User: The target is a CobE/GbiG C-terminal domain-containing protein from Pararhodospirillum oryzae.

Target sequence: MSVGVGCSSSCSPETLAALVRATLAEAAVPLDRIACIATLDRRVPHPAVQGLARALGGVPVRGFSPETLNAVAPERLRTVSEKTRQTVGCASVAEAAALCALGSRARLLIPRRADARATCAVATSPSHGP

Starting binder: QSFLEFLNAFEKKNPDFIFEFLIEELSEMGQVDVLKKINNEEDQKKYGDKFIKKFRDKIEKNKDKKLSYDEEMKIKDEVEDELIKEAKQ

A model of the two together, with the target as the first chain:
């Protein structure tokens, strides 16, 4: 599974981690099932994202460009918005990043959950092909 | 470092930066309804101009204090929250 995240510039590591833990607990997802954190490329070095990686046992952090995130097919997302700029303008950064980390066959397990400064989503991939 | 100094430096260097910064913030916070309402260049510029005015007005009300970075960021958050609320009305 992958955890996709979004965080505002002021988001603290504590705020992001609390949202992710609450999201995983709500769906009874064990922490050891999380293979990576996925987010916007510019947020990879963000202290909240790096702090989350450590809190999850040192999982890799994967960054994706705005173009890649905006290209995720709308039918794969629960939360969809208009795309009108060269920067990311998708309200589903967490959902899109989680899916990108696992590839074209991935699906949302947990759609976007949000707090004032952060978003979280969880994606999973099929164990087998069609 | 000061968030006000950050804004002043970027405003002079790239006048469109604040709109791009705020659009990215909205996307990161999952503000779907706001992004739908400001989905064109004109409305995004108005949104950015509103932010700058509100932020500078709040800073001016505190001109007799020496604001810390954390206090400036709290003001930034307040202005962002106000704009989000206004946009949803």
């Amino acid at each position: 599974m992958s955890v996709g995240v979004g965080c505002s510039s002021s988001c603290s590591p504590e705020t992001l981690a609390a949202l992710v833990r609450a999201t995983l607990a709500e769906a009874a997802v064990p922490l050891d099932r999380i293979a990576c954190i996925a987010t916007l490329d510019r947020r990879v070095p963000h202290p909240a994202v790096q702090g989350l990686a450590r809190a999850l046992g040192g999982v890799p952090v994967r960054g994706f460009s705005p173009e890649t995130l905006n290209a995720v097919a709308p039918e794969r997302l629960r939360t969809v918005s208009e795309k009108t700029r060269q920067t990311v303008g998708c309200a589903s950064v967490a959902e899109a990043a989680a899916l990108c980390a696992l590839g074209s066959r991935a699906r949302l397990l947990i759609p976007r959950r949000a707090d004032a400064r952060a978003t979280c989503a969880v994606a999973t991939s099929p164990s087998h092909g069609p | 470092q000061s968030f006000l100094e950050f804004l002043n430096a970027f405003e002079k260097k790239n006048p469109d930066f604040i709109f791009e910064f705020l659009i990215e913030e909205l996307s990161e916070m999952g503000q779907v309804d706001v992004l739908k309402k400001i989905n064109n260049e004109e409305d995004q510029k108005k949104y950015g101009d509103k932010f700058i005015k509100k932020f500078r007005d709040k800073i001016e009300k505190n001109k007799d204090k020496k604001l810390s970075y954390d206090e400036e960021m709290k003001i930034k958050d307040e202005v962002e929250d106000e704009l989000i609320k206004e946009a949803k009305q």

Reply: All structures and outcomes here are computed, and none rests on a binding measurement.

User: What happens on changing the binder's glutamate 24 to asparagine, tyrosine 47 to leucine and glutamate 80 to leucine?

Reply: Glu24 lies against target Leu40 and forms salt bridges with Arg42 and Arg43. Binder Glu80 pairs with target Arg117, while Tyr47 makes no lasting contact. The mutant is predicted to bind far worse, with no reliable placement. Removing acids that face arginines may be the cause.

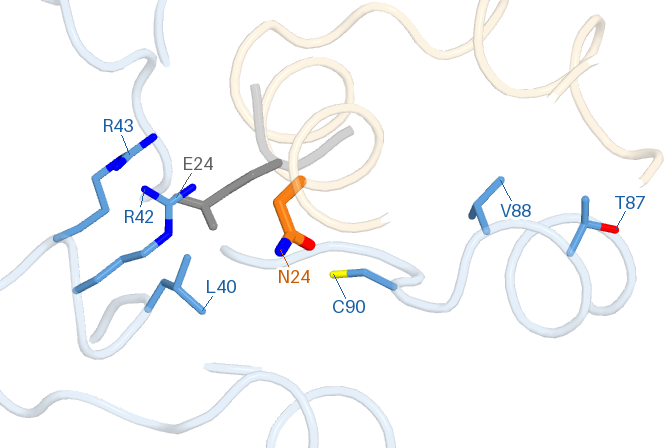
Glutamate 24 to asparagine near target Leu40, Arg42 and Arg43, with the old side chain gray, the new orange and target residues blue. Each close-up shows one of several predicted models, with close polar atoms joined by dashes; the discussion ignores those that don't recur across predictions.

User: And serine 27 to valine with glutamate 60 to lysine?

Reply: Ser27 grazes target Gly89, Cys90, Ala91 and Val93; Glu60 is outside the interface. Predicted affinity increases, making this mutant the reference. Val27 brushes target Val88, Cys90 and Val93, and binder Gln1 now meets target Arg42. Valine may suit this nonpolar patch, though such light contacts explain little.

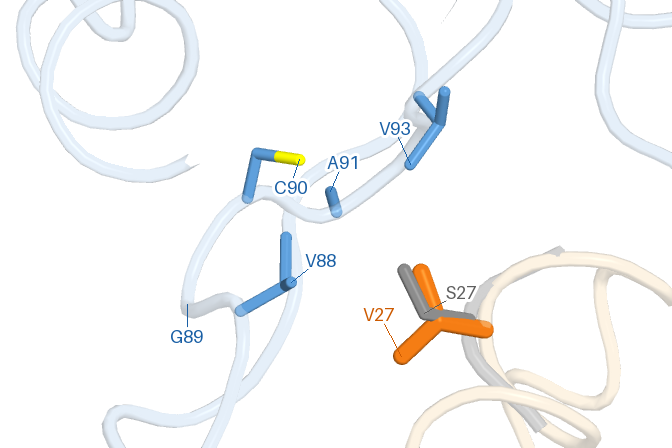
Serine 27 to valine beside target Val88, Cys90 and Val93.

User: What about glutamate 25 to histidine and lysine 76 to serine?

Reply: Glu25 rests on target Ser8 and Ser9, hydrogen-bonds to Ser9's side chain and backbone, and pairs with Arg43. Binder Lys76 also bonds to Ser9, close to the like-charged target Arg117. Predicted affinity decreases sharply, and the binder's position becomes uncertain. The polar network around Ser9 probably suffers.

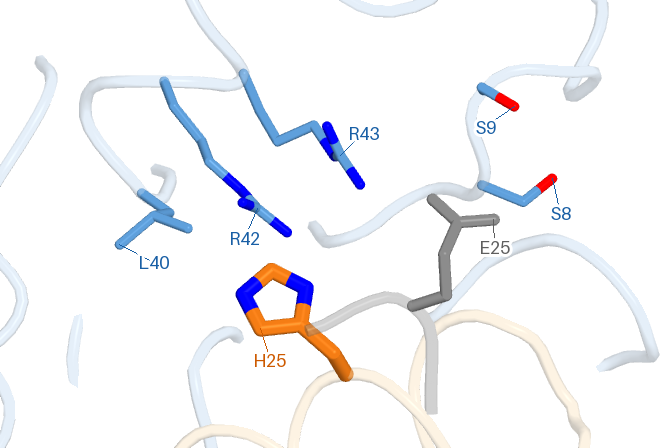
Glutamate 25 to histidine near target Ser8, Ser9 and Arg43.

User: Glutamate 41 to lysine with aspartate 77 to lysine?

Reply: Glu41 has no regular partner, but Asp77 hydrogen-bonds to target Ser10 and holds Arg117 through packing, a salt bridge and a backbone hydrogen bond. This mutant is predicted to bind much worse, without a dependable complex. Lys77 would plausibly repel the arginine.

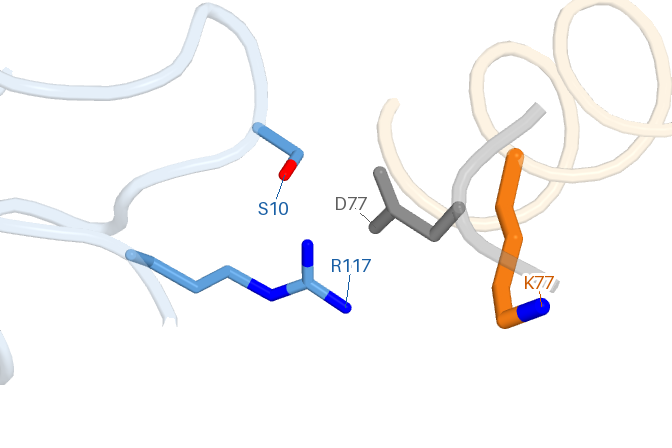
Aspartate 77 to lysine near target Ser10 and Arg117.

User: How about glutamate 25 to valine, glutamate 28 to lysine and glutamine 44 to phenylalanine?

Reply: Glu25 bonds to target Ser9 and Arg43. Glu28 lies on target Gly6 and Cys7, pairs with Arg43, and makes hydrogen bonds involving backbone with Cys7 and Thr119. Gln44 skims target Thr84 and Gln86. Predicted affinity decreases steeply, and no convincing pose emerges. Arg43 may tolerate a lysine poorly, especially with neighbouring acids gone.

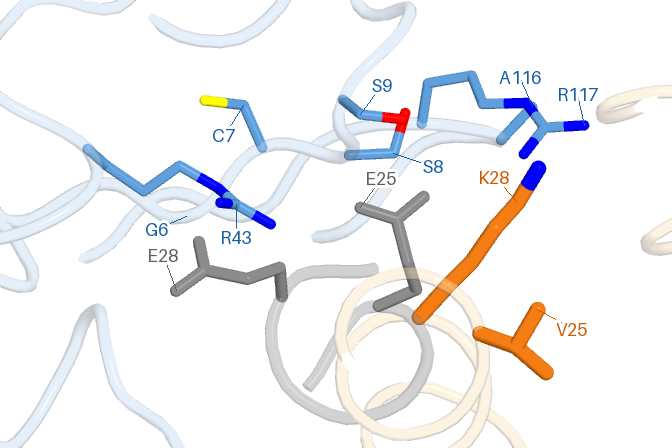
Glutamate 28 to lysine and glutamate 25 to valine, overlaid on the reference pose near target Cys7, Ser9 and Arg43.

User: Lysine 76 to tyrosine with glutamate 80 to serine?

Reply: Lys76 bonds to target Ser9, and Glu80 to target Arg117. The mutant is predicted to bind far worse and cannot be placed with confidence. Either the bulky ring or the missing acid could be responsible.

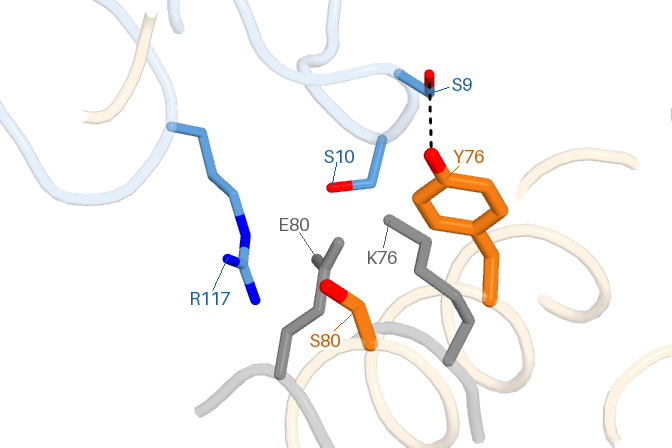
Lysine 76 to tyrosine and glutamate 80 to serine near target Ser9, Ser10 and Arg117.

User: What do phenylalanine 21 to tyrosine and glutamate 24 to glutamine do?

Reply: Phe21 leans on target Ser9; Glu24 meets target Leu40, Arg42 and Arg43. Predicted affinity is essentially unchanged, so the reference stays. Gln24 keeps the Leu40 contact without the salt bridges. Tyr21 hydrogen-bonds to Ser9, while binder Lys76 lets go of it. Glutamine's matching length, or the tyrosine's bond, may offset the lost charge.

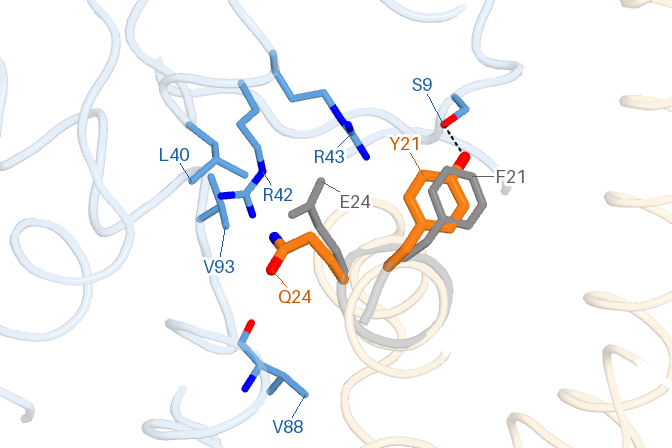
Glutamate 24 to glutamine and phenylalanine 21 to tyrosine near target Ser9, Leu40, Arg42 and Arg43.

User: And glutamate 24 to leucine with glutamate 41 to aspartate?

Reply: Glu24 spans target Leu40, Arg42 and Arg43, whereas Glu41 has no steady contact. Here the binder is predicted to bind much worse. Leu24 retains only Leu40, Asp41 stays unengaged, and binder Gln1 leaves Arg42. Since the glutamine mutant is tolerated, the arginines may need a polar tip nearby more than a charge.

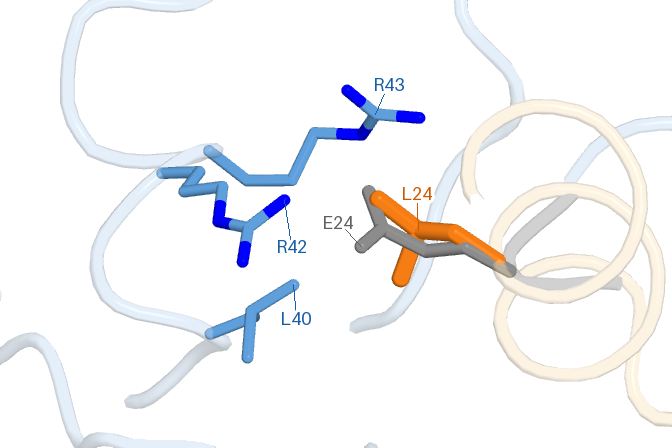
Glutamate 24 to leucine beside target Leu40, Arg42 and Arg43.

User: Methionine 29 to tyrosine with aspartate 77 to glutamate?

Reply: Met29 sits against target Ser8 and Arg117, and Asp77 links target Ser10 and Arg117. Predicted affinity decreases greatly, leaving the pose unresolved. The charge is preserved, so larger side chains may be crowding Arg117.

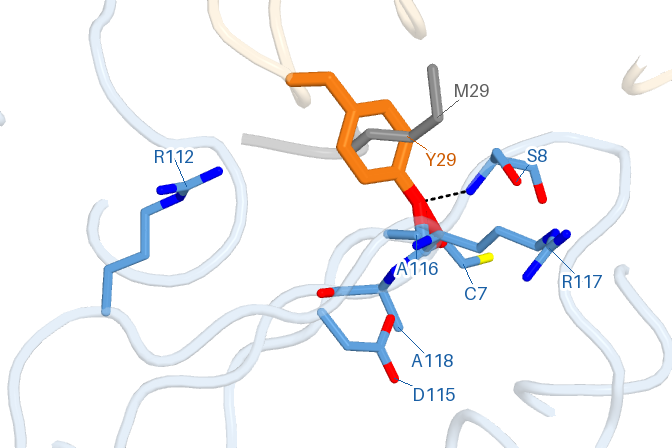
Methionine 29 to tyrosine near target Ser8, Ala116 and Arg117.

User: What about glutamate 28 to methionine and lysine 36 to glutamate?

Reply: Glu28 contacts target Gly6, Cys7, Arg43 and Thr119, while Lys36 only brushes target Val80 and Glu82. The mutant is predicted to bind better and becomes the reference. Met28 gives up the Arg43 salt bridge but adds packing against target Leu40 and Val93. Glu36 hydrogen-bonds to target Ser81 and Thr84, and binder Ile23 settles on target Val88. Both nonpolar filling and new hydrogen bonds could contribute, despite lost bonds from binder Gly30 and Lys76.

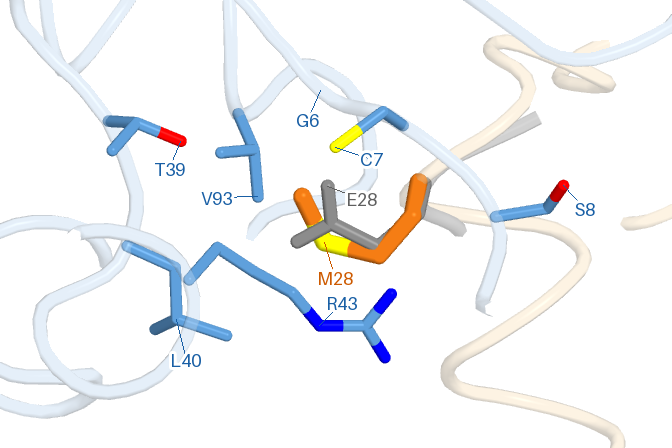
Glutamate 28 to methionine among target Gly6, Cys7, Leu40, Arg43 and Val93.

User: Valine 32 to aspartate with asparagine 39 to serine?

Reply: Val32 touches target Val80 and Arg112. Asn39 rests on target Lys83 and Thr84 and hydrogen-bonds to Thr84 and Thr87. Predicted affinity decreases. Asp32 gains a salt bridge to Arg112, but Ser39 loses Thr84, and binder Glu36 loses its bond to the target's Ser81 backbone. Serine may be too short to secure this helix.

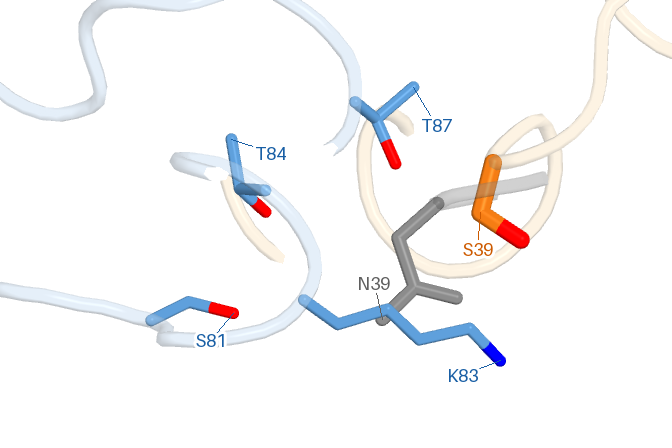
Asparagine 39 to serine near target Lys83, Thr84 and Thr87.

User: And glutamate 24 to aspartate with glutamate 36 to aspartate?

Reply: Glu24 pairs with target Arg42 and Arg43; Glu36 bonds to target Ser81 and Thr84. This mutant is predicted to bind far worse. The aspartates keep those partners, but Asp36 loses its packing and backbone bond with Ser81, and binder Asn39 releases Thr84. Reach seems to matter at one or both positions.

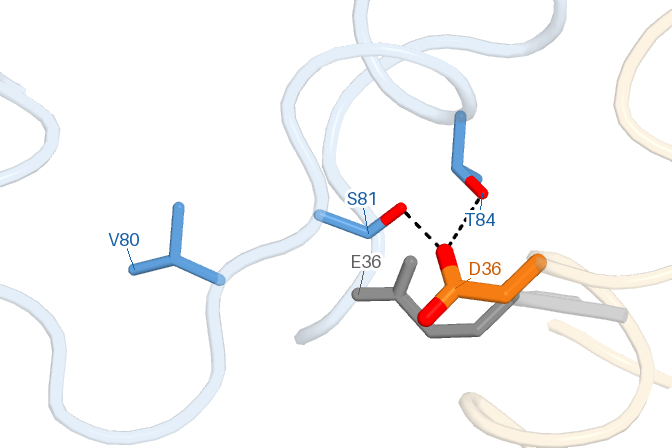
Glutamate 36 to aspartate near target Val80, Ser81 and Thr84.

User: Phenylalanine 3 to leucine, methionine 28 to threonine and aspartate 77 to tryptophan?

Reply: Phe3 grazes target Ser9, Met28 fills the space by target Leu40 and Val93, and Asp77 holds target Ser10 and Arg117. Predicted affinity decreases sharply, with no trustworthy arrangement. Threonine probably underfills that space, and tryptophan cannot supply a salt bridge.

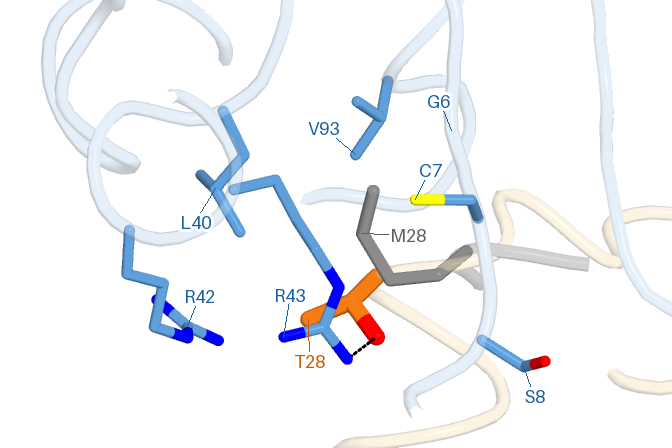
Methionine 28 to threonine near target Cys7, Leu40, Arg43 and Val93.

User: How about methionine 29 to valine and glutamate 80 to tyrosine?

Reply: Met29 lies on target Ser8 and Arg117, and Glu80 pairs with that arginine. The result is predicted to bind much worse. Val29 keeps both neighbours, Tyr80 merely skims Arg117, and binder Val27 shifts from target Ala91 and Val93 to Val88. The lost acid or a poorer helix fit for branched Val29 could explain it.

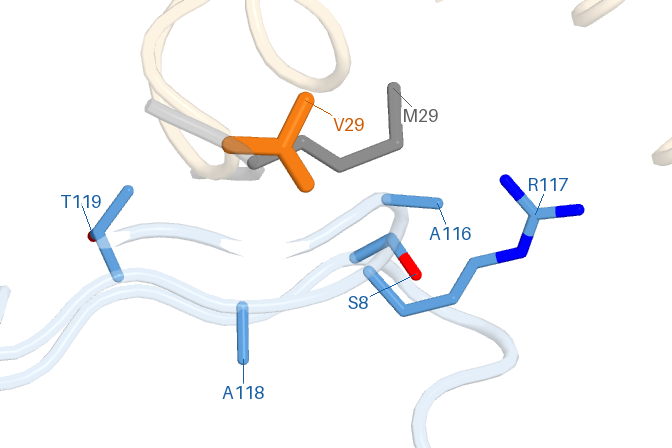
Methionine 29 to valine beside target Ser8, Ala116 and Arg117.

User: Phenylalanine 19 to arginine, phenylalanine 21 to histidine and valine 32 to aspartate?

Reply: Phe19 makes no lasting contact, Phe21 brushes target Ser9, and Val32 touches target Val80 and Arg112. Predicted affinity increases, and the reference takes all these changes. Asp32 bridges target Arg78 and Arg112, His21 grazes target Ser9 and Arg43, and Arg19 stays clear. Binder Glu80 loses its salt bridge. The Asp32 pairing may help, and the earlier setback with it may reflect Ser39, but neither change is tested alone.

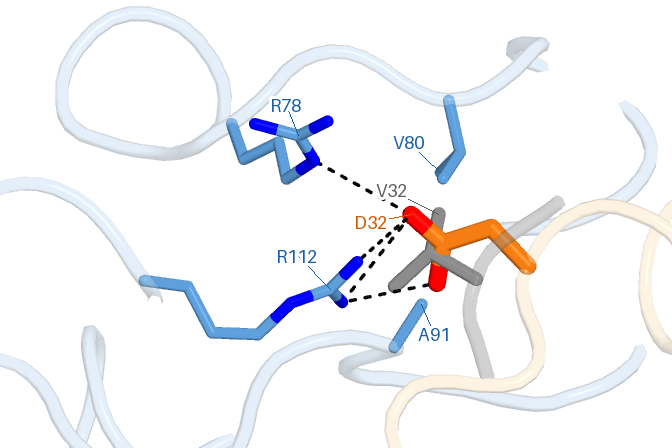
Valine 32 to aspartate near target Arg78, Val80 and Arg112.

User: What about glutamate 24 to asparagine, leucine 35 to methionine and methionine 73 to isoleucine?

Reply: Glu24 engages target Leu40, Arg42 and Arg43, Leu35 rests on target Val88, and Met73 on target Ser10. The mutant is predicted to bind far worse. Asn24 and Ile73 hardly reach their neighbours, Met35 moves to target Thr84, and binder Asp32 loses Arg78. Shorter side chains at 24 and 73 likely loosen the fit.

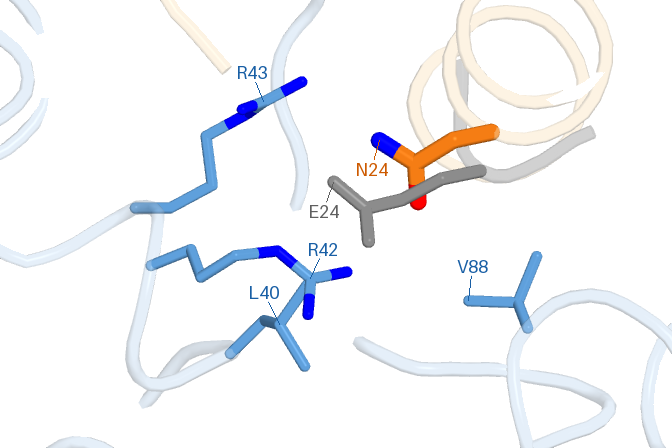
Glutamate 24 to asparagine near target Leu40, Arg42, Arg43 and Val88.

User: Which design comes out best?

Reply: The current reference, with Arg19, His21, Val27, Met28, Asp32, Glu36 and Lys60, is predicted to bind far better than the start, in a confidently modelled complex.

Final binder: QSFLEFLNAFEKKNPDFIREHLIEELVMMGQDDVLEKINNEEDQKKYGDKFIKKFRDKIKKNKDKKLSYDEEMKIKDEVEDELIKEAKQ

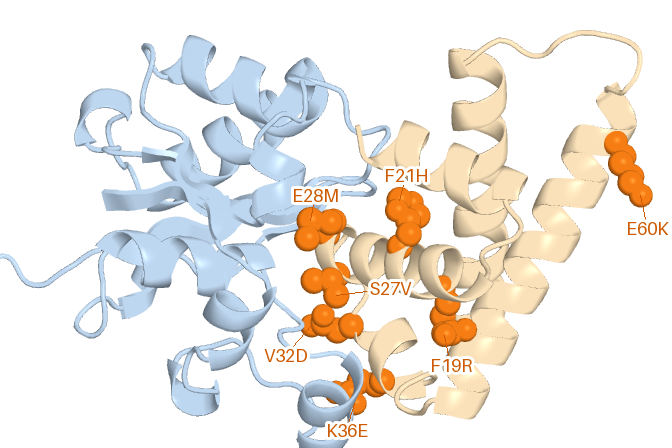
The final complex, with the target pale blue, the binder pale orange and changed side chains as orange spheres.

User: What does this target want from a binder?

Reply: The predictions favor acids facing its arginines: binder Glu24 at Arg42 and Arg43, Glu25 at Arg43 and Ser9, Asp32 at Arg78 and Arg112, and Asp77 and Asp81 at Arg117. Glutamine may also serve at 24.

They favor nonpolar packing from binder Met28 and Val27 around target Val93, Ile23 and Leu35 on Val88, and Met29 by Ser8. Binder Glu36 and Asn39 supply polar groups long enough to bond along target Ser81, Thr84 and Thr87, while Lys76 bonds to Ser9.

Mutants fare poorly with shorter side chains at binder positions 24, 28, 36 or 39, lysine at 28 or 77, added bulk near target Arg117, or replacements for binder Glu25 or Glu80. Because changes always come in groups, each single-position preference remains an inference.